Side-chain changes in a nanobody against a phage distal tail protein

The target was a distal tail protein from unclassified Caudoviricetes, possibly a single domain of it.

Target sequence: MKVTEPTDTINATAGATFAYNGEARLVHNAETIIDYTGWGIACHIRDHRGKLLSEVTCAWLDATRGLFTLTVAKADTVAWQPGRYYTDIQFTTPDGSVSVNTPPTTVIVRAGITHDV

Starting nanobody, numbered sequentially along the chain: QVQLQESGGGLVQAGGSLRLSCAASERPVSDYNVGWFRQAPGREREFLAQIAAVNGEAYYAESVKDRTTISRDNAKNTVYLEMNNLNADDTGIYFCAAARVFYPGKEEYFSYWGQGTQVTVSS

Modelled complex:
């Protein structure tokens, strides 16, 4: 898994589609995993107290290459209150025996200026 | 808060086919990973197929993959399950379910469930 820079900040706008594409490159026993066929992906966005802001919709764009997408539709982000939130991605092996969480990333939510399109 | 409603069940002859519909409301069905499960009386619920959010990639239980097709029609906000060459072991209640988590076949990760539709396969 490649994590963004040390500041690890995603800027989001309430009322806009939240969309992020990524590439998983987990390392286990010095081997890089490329093919994620059958692996699970889960992603939550929460505030500092652990209250859920959103459960993110997760899907593989191409599991054989570790390419995934994370989305929250604008119909759901319209309810997001501006503020600082945190997220990570949990990947789980096909047999369920191992789960790996990415390092946390900060999500800064701001109000939109252009509304209602 | 997607809401799901299955339809298309009923009595089917052995060797025949079924086509079930899972109509979604309140949210676009393409925003979710959608799966079909079934349950025979006295048995655990069994995963059949799943269609992924967004790109619509299909995943199948090995036991049924050669005779099963899952598809999605975004204009009708509906996911379909088609299964051919039915036999008595296919009798049961068929459920559709939706999840934001992607994890094929793991029913505990599906948060939104339909009421189910009965399929009965006769000789």
């Amino acid at each position: 898994m490649k994590v963004t820079e040390p500041t690890d900040t995603i800027n989001a706008t309430a009322g806009a589609t939240f969309a992020y594409n990524g590439e998983a490159r987990l390392v286990h026993n010095a081997e890089t995993i490329i093919d994620y066929t059958g692996w699970g992906i889960a992603c939550h966005i929460r505030d500092h107290r652990g209250k859920l802001l959103s459960e993110v919709t997760c899907a593989w764009l191409d599991a054989t290459r570790g390419l995934f997408t994370l989305t929250v539709a604008k119909a759901d982000t319209v309810a997001w209150q501006p503020g600082r939130y945190y997220t990570d991605i949990q990947f789980t092996t096909p047999d369920g025996s191992v789960s790996v969480n990415t390092p946390p990333t900060t999500v800064i939510v701001r109000a939109g200026i252009t509304h209602d399109v | 808060q997607v809401q799901l409603q299955e339809s298309g069940g009923g009595l089917v002859q052995a060797g025949g086919s079924l086509r079930l519909s899972c109509a979604a409301s309140e949210r676009p069905v393409s925003d979710y990973n959608v799966g079909w499960f079934r349950q025979a009386p006295g048995r655990e619920r069994e995963f059949l197929a799943q269609i992924a959010a967004v790109n619509g990639e299909a995943y199948y239980a090995e036991s049924v993959k050669d005779r099963t097709t899952i598809s999605r029609d975004n204009a009708k906000n509906t996911v379909y399950l088609e299964m051919n060459n039915l036999n008595a072991d296919d009798t049961g209640i068929y459920f559709c379910a939706a999840a934001r988590v992607f994890y094929p076949g793991k029913e505990e990760y599906f948060s939104y469930w339909g009421q189910g539709t009965q399929v009965t396969v006769s000789s």

All structures and changes in binding described here were predicted by computation, and none was measured.

The first design changed N to S at position 55, in the nanobody's CDR2. Its predicted affinity stood level with that of the reference, meaning the best design so far, here the starting nanobody. N55 had formed a hydrogen bond to the backbone of target W60, whereas the shorter serine only grazed target W60 and L61. That bond appeared dispensable, and the reference stayed as it was.

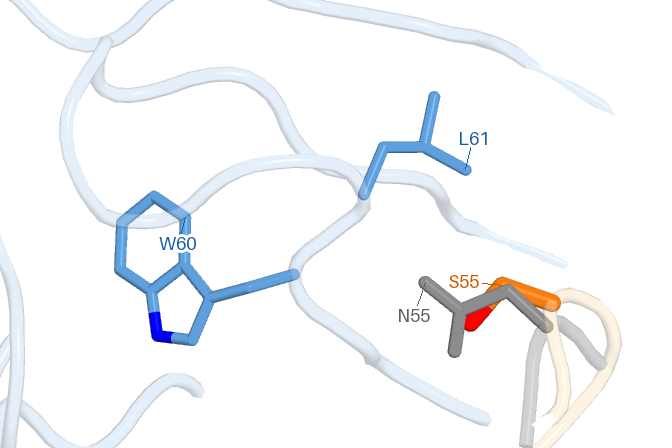
N to S at position 55 beside target W60 and L61, with the old side chain gray, the new one orange and target residues blue. Dashes in these pictures mark polar contacts in a single prediction; the text counts only contacts that most of the models share.

The next design changed F to Y at position 102 and Y to I at position 103, both in CDR3. The pair made no appreciable difference to modelled binding and was not kept. Y102 preserved the backbone hydrogen bond with target I41 and still lay against W60, but lost contact with C58 and A59. I103 retained target G40 while giving up the tyrosine's packing with T92 and P94 and its hydrogen bonds to the backbone of T93, P94 and G96. The contacts do not explain why these losses cost so little.

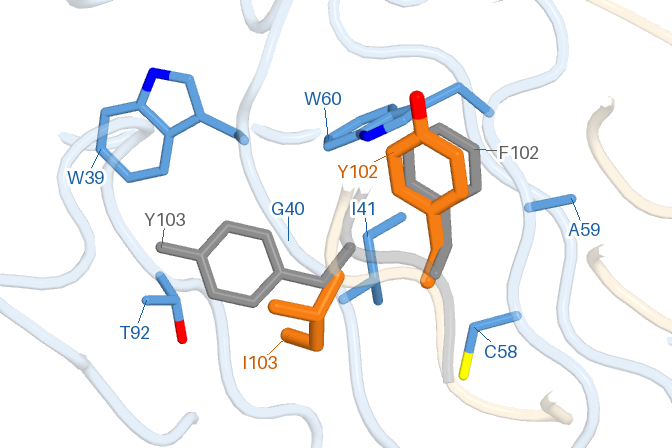
F to Y at position 102 and Y to I at position 103, with target G40, I41, C58, A59, W60 and T92.

Introduced into the reference, V to E at position 54 produced a large predicted loss in binding and was dropped. This CDR2 valine had only brushed target T71. The variant could not be placed on the target with confidence, so any explanation is tentative, but a carboxylate may have been poorly accommodated beside an uncharged surface.

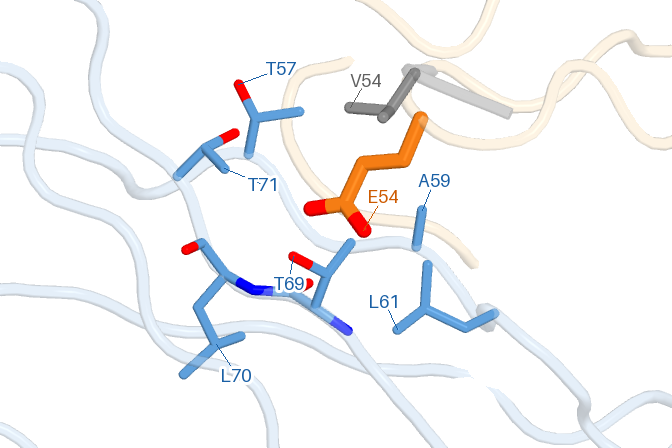
V to E at position 54, laid onto the reference's pose near target T57, A59, L61 and T71.

After V to T at position 101, in CDR3, predicted affinity stood above that of the reference. Threonine has nearly the shape of valine, and it kept the packing against target A42 while its hydroxyl added a hydrogen bond to target E55. That bond plausibly supplied the gain in this setting, although the nanobody's F102 lost contact with target A59. This design became the reference.

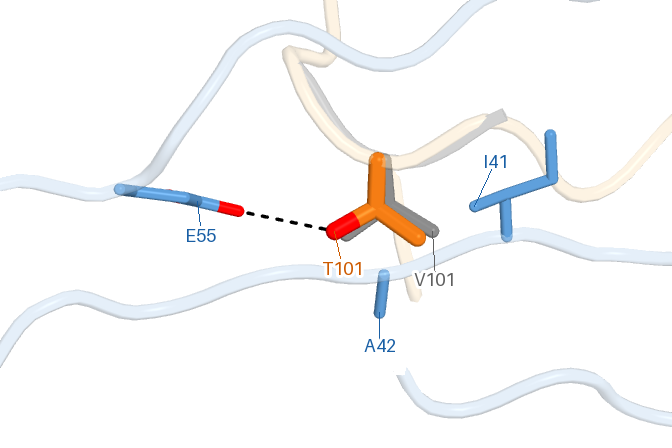
V to T at position 101, with target I41, A42 and E55.

Two CDR3 changes followed, R to K at position 100 and S to K at position 111. Their modelled consequence was a gain in binding, and both were carried forward. K100 lost the arginine's hydrogen bond to target T57 but kept the packing along E55, V56 and T57, the backbone bond with C58 and the salt bridge with D76. Where S111 had scarcely reached target E55, K111 formed a salt bridge, while the nanobody's T101 lost its bond to that glutamate. The new charge pair was a likely contributor, but neither change was tested alone.

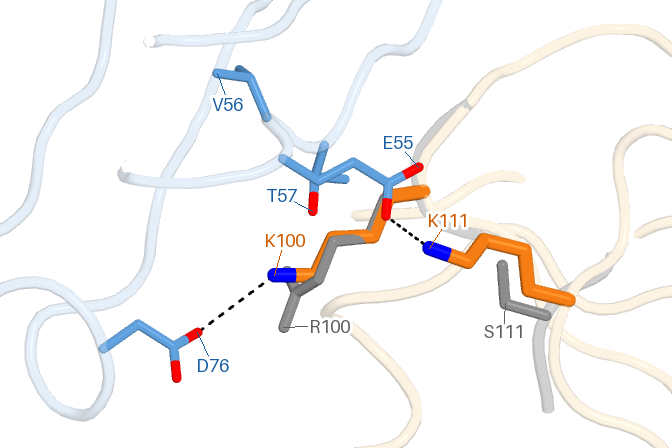
R to K at position 100 and S to K at position 111, with target E55, V56, T57 and D76.

Introduced into this new reference, V to I at position 54 produced no net change in predicted binding. Like valine, isoleucine made only glancing contact with target T71, so its extra carbon apparently found nothing useful to fill. V54 was retained.

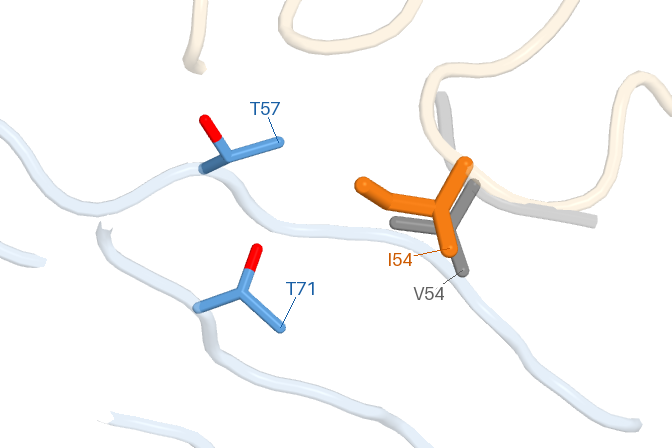
V to I at position 54, with target T57 and T71.

Predicted affinity after F to R at position 102 fell far below that of the reference. F102 had rested against target C58 and W60 and shared a backbone hydrogen bond with I41. No reliable pose emerged for the arginine variant, which was discarded. A flexible, charged side chain was probably a poor substitute for an aromatic ring on this nonpolar patch.

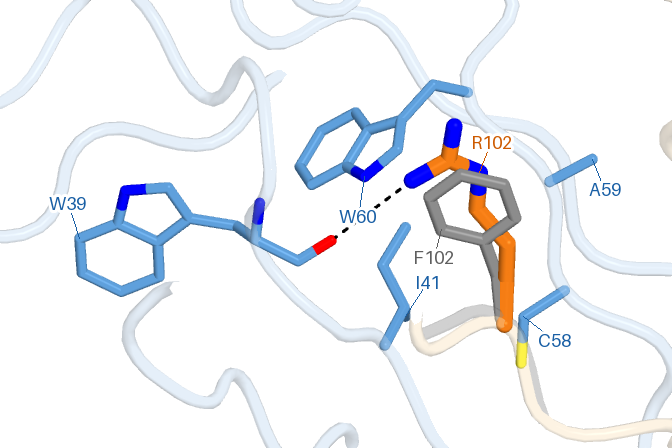
F to R at position 102, with target W39, I41, C58, A59 and W60.

The next design combined N to Q at position 33, in CDR1, with P to I at position 104, in CDR3. The computed result was stronger binding, and it became the reference. Q33 kept the asparagine's hydrogen bond to the backbone of target C58. I104 lightly touched target G38, where proline had made no lasting contact, and the nanobody's V54 now packed against target A59. A small adjustment of the loops may have helped, but the credit could not be divided between the changes.

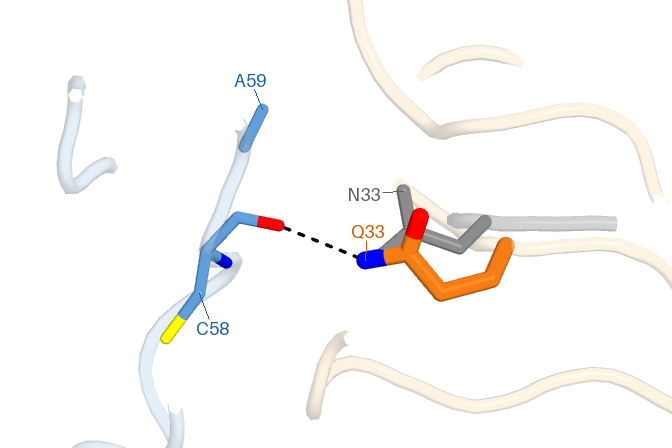
N to Q at position 33, with target C58 and A59.

Introduced together, V to T at position 54 and K to F at position 100 produced a large predicted loss in binding, and neither was kept. T54 loosened the contact with target A59, and the nanobody's F102 drew away from target C58. F100 preserved the packing along target E55 to T57 and the backbone bond with C58, but could not form the salt bridge with D76. Losing that charge pair was a plausible cause, though the threonine may have shared the responsibility.

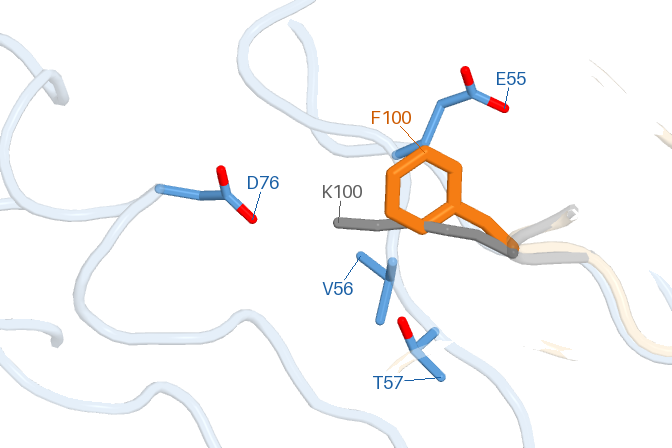
K to F at position 100, with target E55, V56, T57 and D76.

With P to S at position 28, in CDR1, predicted affinity rose above that of the reference, and the serine was carried forward. Neither residue made a steady contact with the target, so the contacts offer no explanation. Removing proline's backbone constraint may have let the loop settle more favorably.

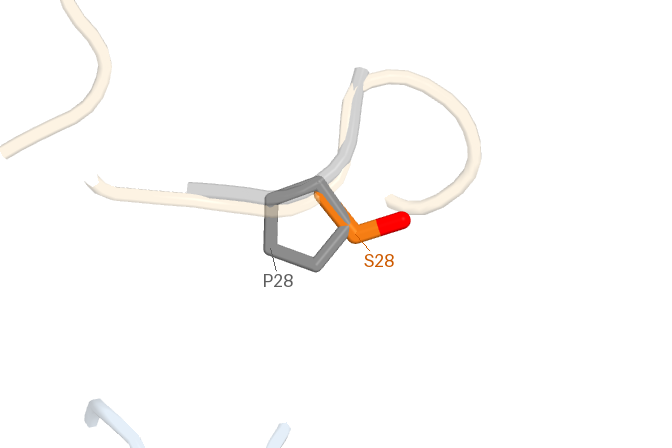
P to S at position 28, with no target residue close enough to be drawn.

Another design changed D to Y at position 31, in CDR1, and Y to F at position 103. Modelled binding showed essentially no difference, and the reference stood. Y31 kept the backbone hydrogen bond to target T57 and added packing against T71 and A73. F103, lacking a hydroxyl, lost the bonds to the backbone of target T93, P94 and G96, but lay against G40, T92, P94 and G96. Added packing may have offset the lost bonds, or both may have mattered little.

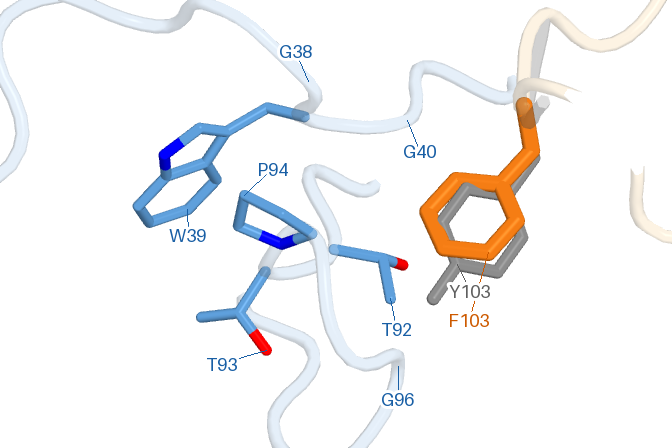
Y to F at position 103, with target G40, T92, T93, P94 and G96.

Introduced into the reference, T to V at position 101 produced no net change in predicted binding, and T101 stayed. Both residues packed against target A42. The threonine's hydrogen bond to target E55 had disappeared when K100 and K111 arrived, which probably explains why undoing a once useful change now cost nothing. The value of a side chain can depend on its neighbors.

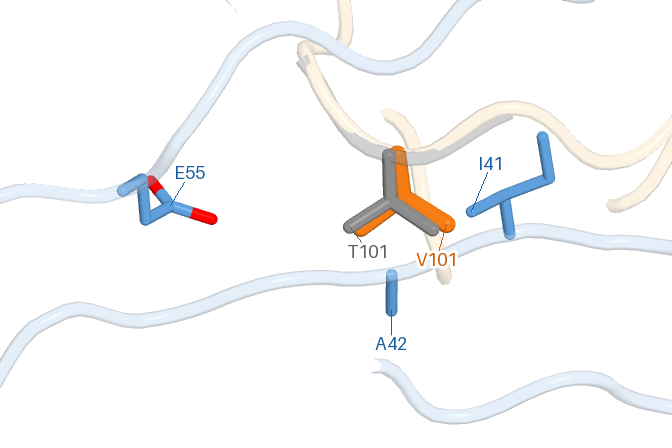
T to V at position 101, with target I41, A42 and E55.

Predicted affinity after D to N at position 31 stood level with that of the reference, so D31 remained. The hydrogen bond to target T57 came from the nanobody's backbone and survived the removal of the charge. The nanobody's Y112 gained a hydrogen bond to target E55, without evident benefit.

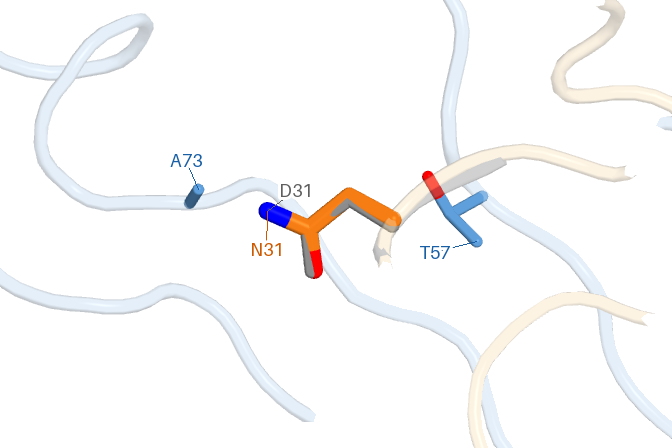
D to N at position 31, with target T57 and A73.

For R to W at position 27, in CDR1, the computed consequence was weaker binding. R27 had packed against target A75 and formed a salt bridge with D76, whereas tryptophan held no steady contact. This single change suggested that the acidic site needed a long, positive side chain more than it needed bulk. R27 was retained.

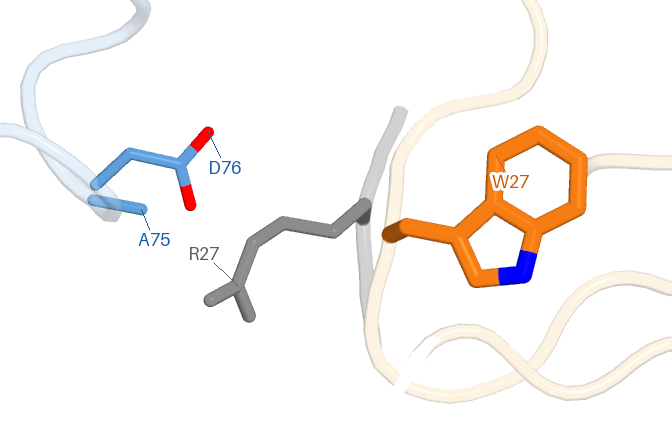
R to W at position 27, with target A75 and D76.

Introduced as a pair, D to E at position 31 and K to R at position 100 produced a predicted loss in binding and were set aside. E31 kept the backbone bond to target T57 but brought its negative charge close to target D76. R100 maintained the salt bridge with D76 and traded a hydrogen bond to the backbone of target E55 for one to T57. The nanobody's R27 also lost its packing against target A75. Repulsion from the longer acid was a reasonable explanation, although the arginine could not be excluded.

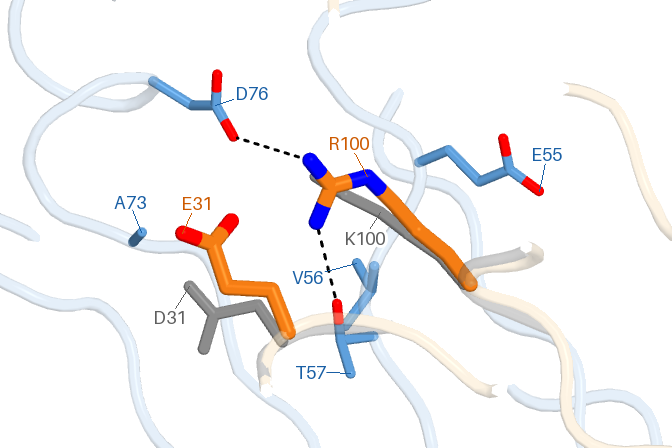
K to R at position 100 and D to E at position 31, with target E55, V56, T57, A73 and D76.

After F to W at position 102, predicted affinity stood below that of the reference, and F102 was kept. Tryptophan preserved the backbone bond with target I41 and the packing against C58 and W60, but lost the contact that phenylalanine now made with W39. The nanobody's V54 also separated from target A59. Since tyrosine had been tolerated in an earlier pair, the site seemed to suit a single aromatic ring better than a double one.

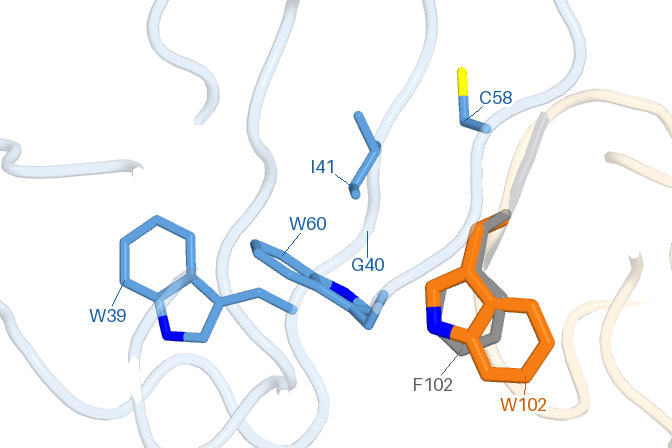
F to W at position 102, with target W39, G40, I41, C58 and W60.

The next design changed K to N at position 100 and Y to T at position 103. The modelled outcome was a loss in binding, and the reference was unchanged. N100 hydrogen-bonded to target T57 and kept the backbone bond with C58, but lacked the salt bridge with D76. T103 only grazed target G40, giving up the tyrosine's packing and hydrogen bonds around P94, and the nanobody's F102 lost target C58. Because other replacements at 103 had been tolerated, the missing charge was the likelier cause, though it was not isolated.

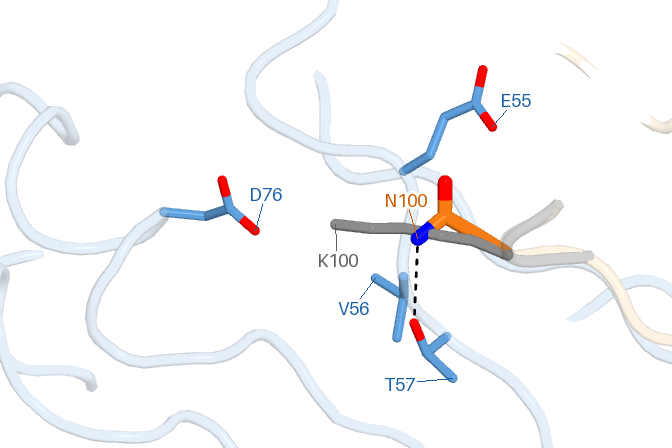
K to N at position 100, with target E55, V56, T57 and D76.

Introduced into the reference, I to L at position 104 and K to Y at position 111 produced a large predicted loss in binding, and both were rejected. L104 lost the faint contact with target G38. Y111 scarcely met target E55, against which lysine had both packed and formed a salt bridge. The nanobody's F102 and Y103 lost packing with target C58 and P94, respectively, although R27 gained some with D76. The broken charge pair probably mattered, but the leucine may also have disturbed CDR3.

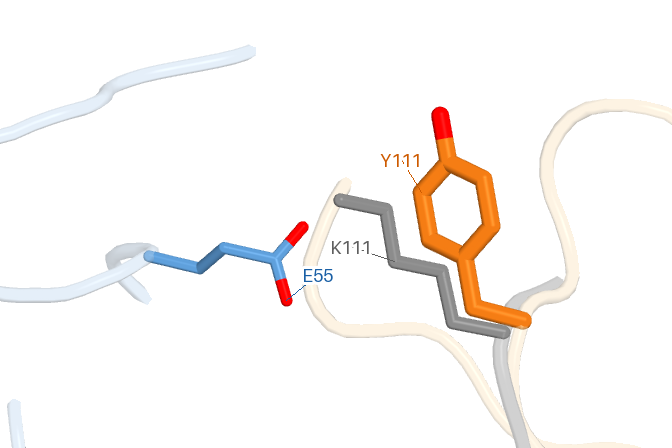
K to Y at position 111, with target E55.

The best design overall was the reference established by the serine at position 28. It differed from the start by P to S at 28, N to Q at 33, R to K at 100, V to T at 101, P to I at 104 and S to K at 111. Its predicted binding was far better than the starting nanobody's, and its interface was modelled with confidence.

Final sequence: QVQLQESGGGLVQAGGSLRLSCAASERSVSDYQVGWFRQAPGREREFLAQIAAVNGEAYYAESVKDRTTISRDNAKNTVYLEMNNLNADDTGIYFCAAAKTFYIGKEEYFKYWGQGTQVTVSS

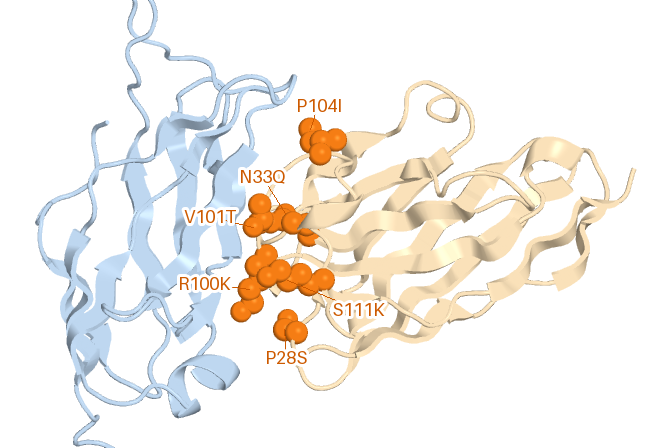
The final complex, with the target pale blue, the nanobody pale orange and the side chains that differ from the start as orange spheres.

Against this target, the predictions favor long, positive side chains facing two acidic residues: nanobody R27 and K100 at target D76, and K111 at target E55. They also favor a single aromatic ring at 102, against target W39, C58 and W60, with valine or threonine at 101 over target A42 and valine or isoleucine at 54. Hydrogen bonds involving the backbone complete the interface, linking nanobody 31 to target T57, 33 and 100 to C58, and 102 to I41. Q33, I104 and S28 belong to the favored combination, though their roles are less clear. Position 55 accepted serine, and 103 accepted isoleucine or phenylalanine within paired changes.

The predictions argue against tryptophan at 27, arginine or tryptophan at 102, and glutamate at 54. On the less direct evidence of paired changes, they also disfavor removing the positive charge at 100 or 111, and extending an acidic side chain from 31 toward target D76.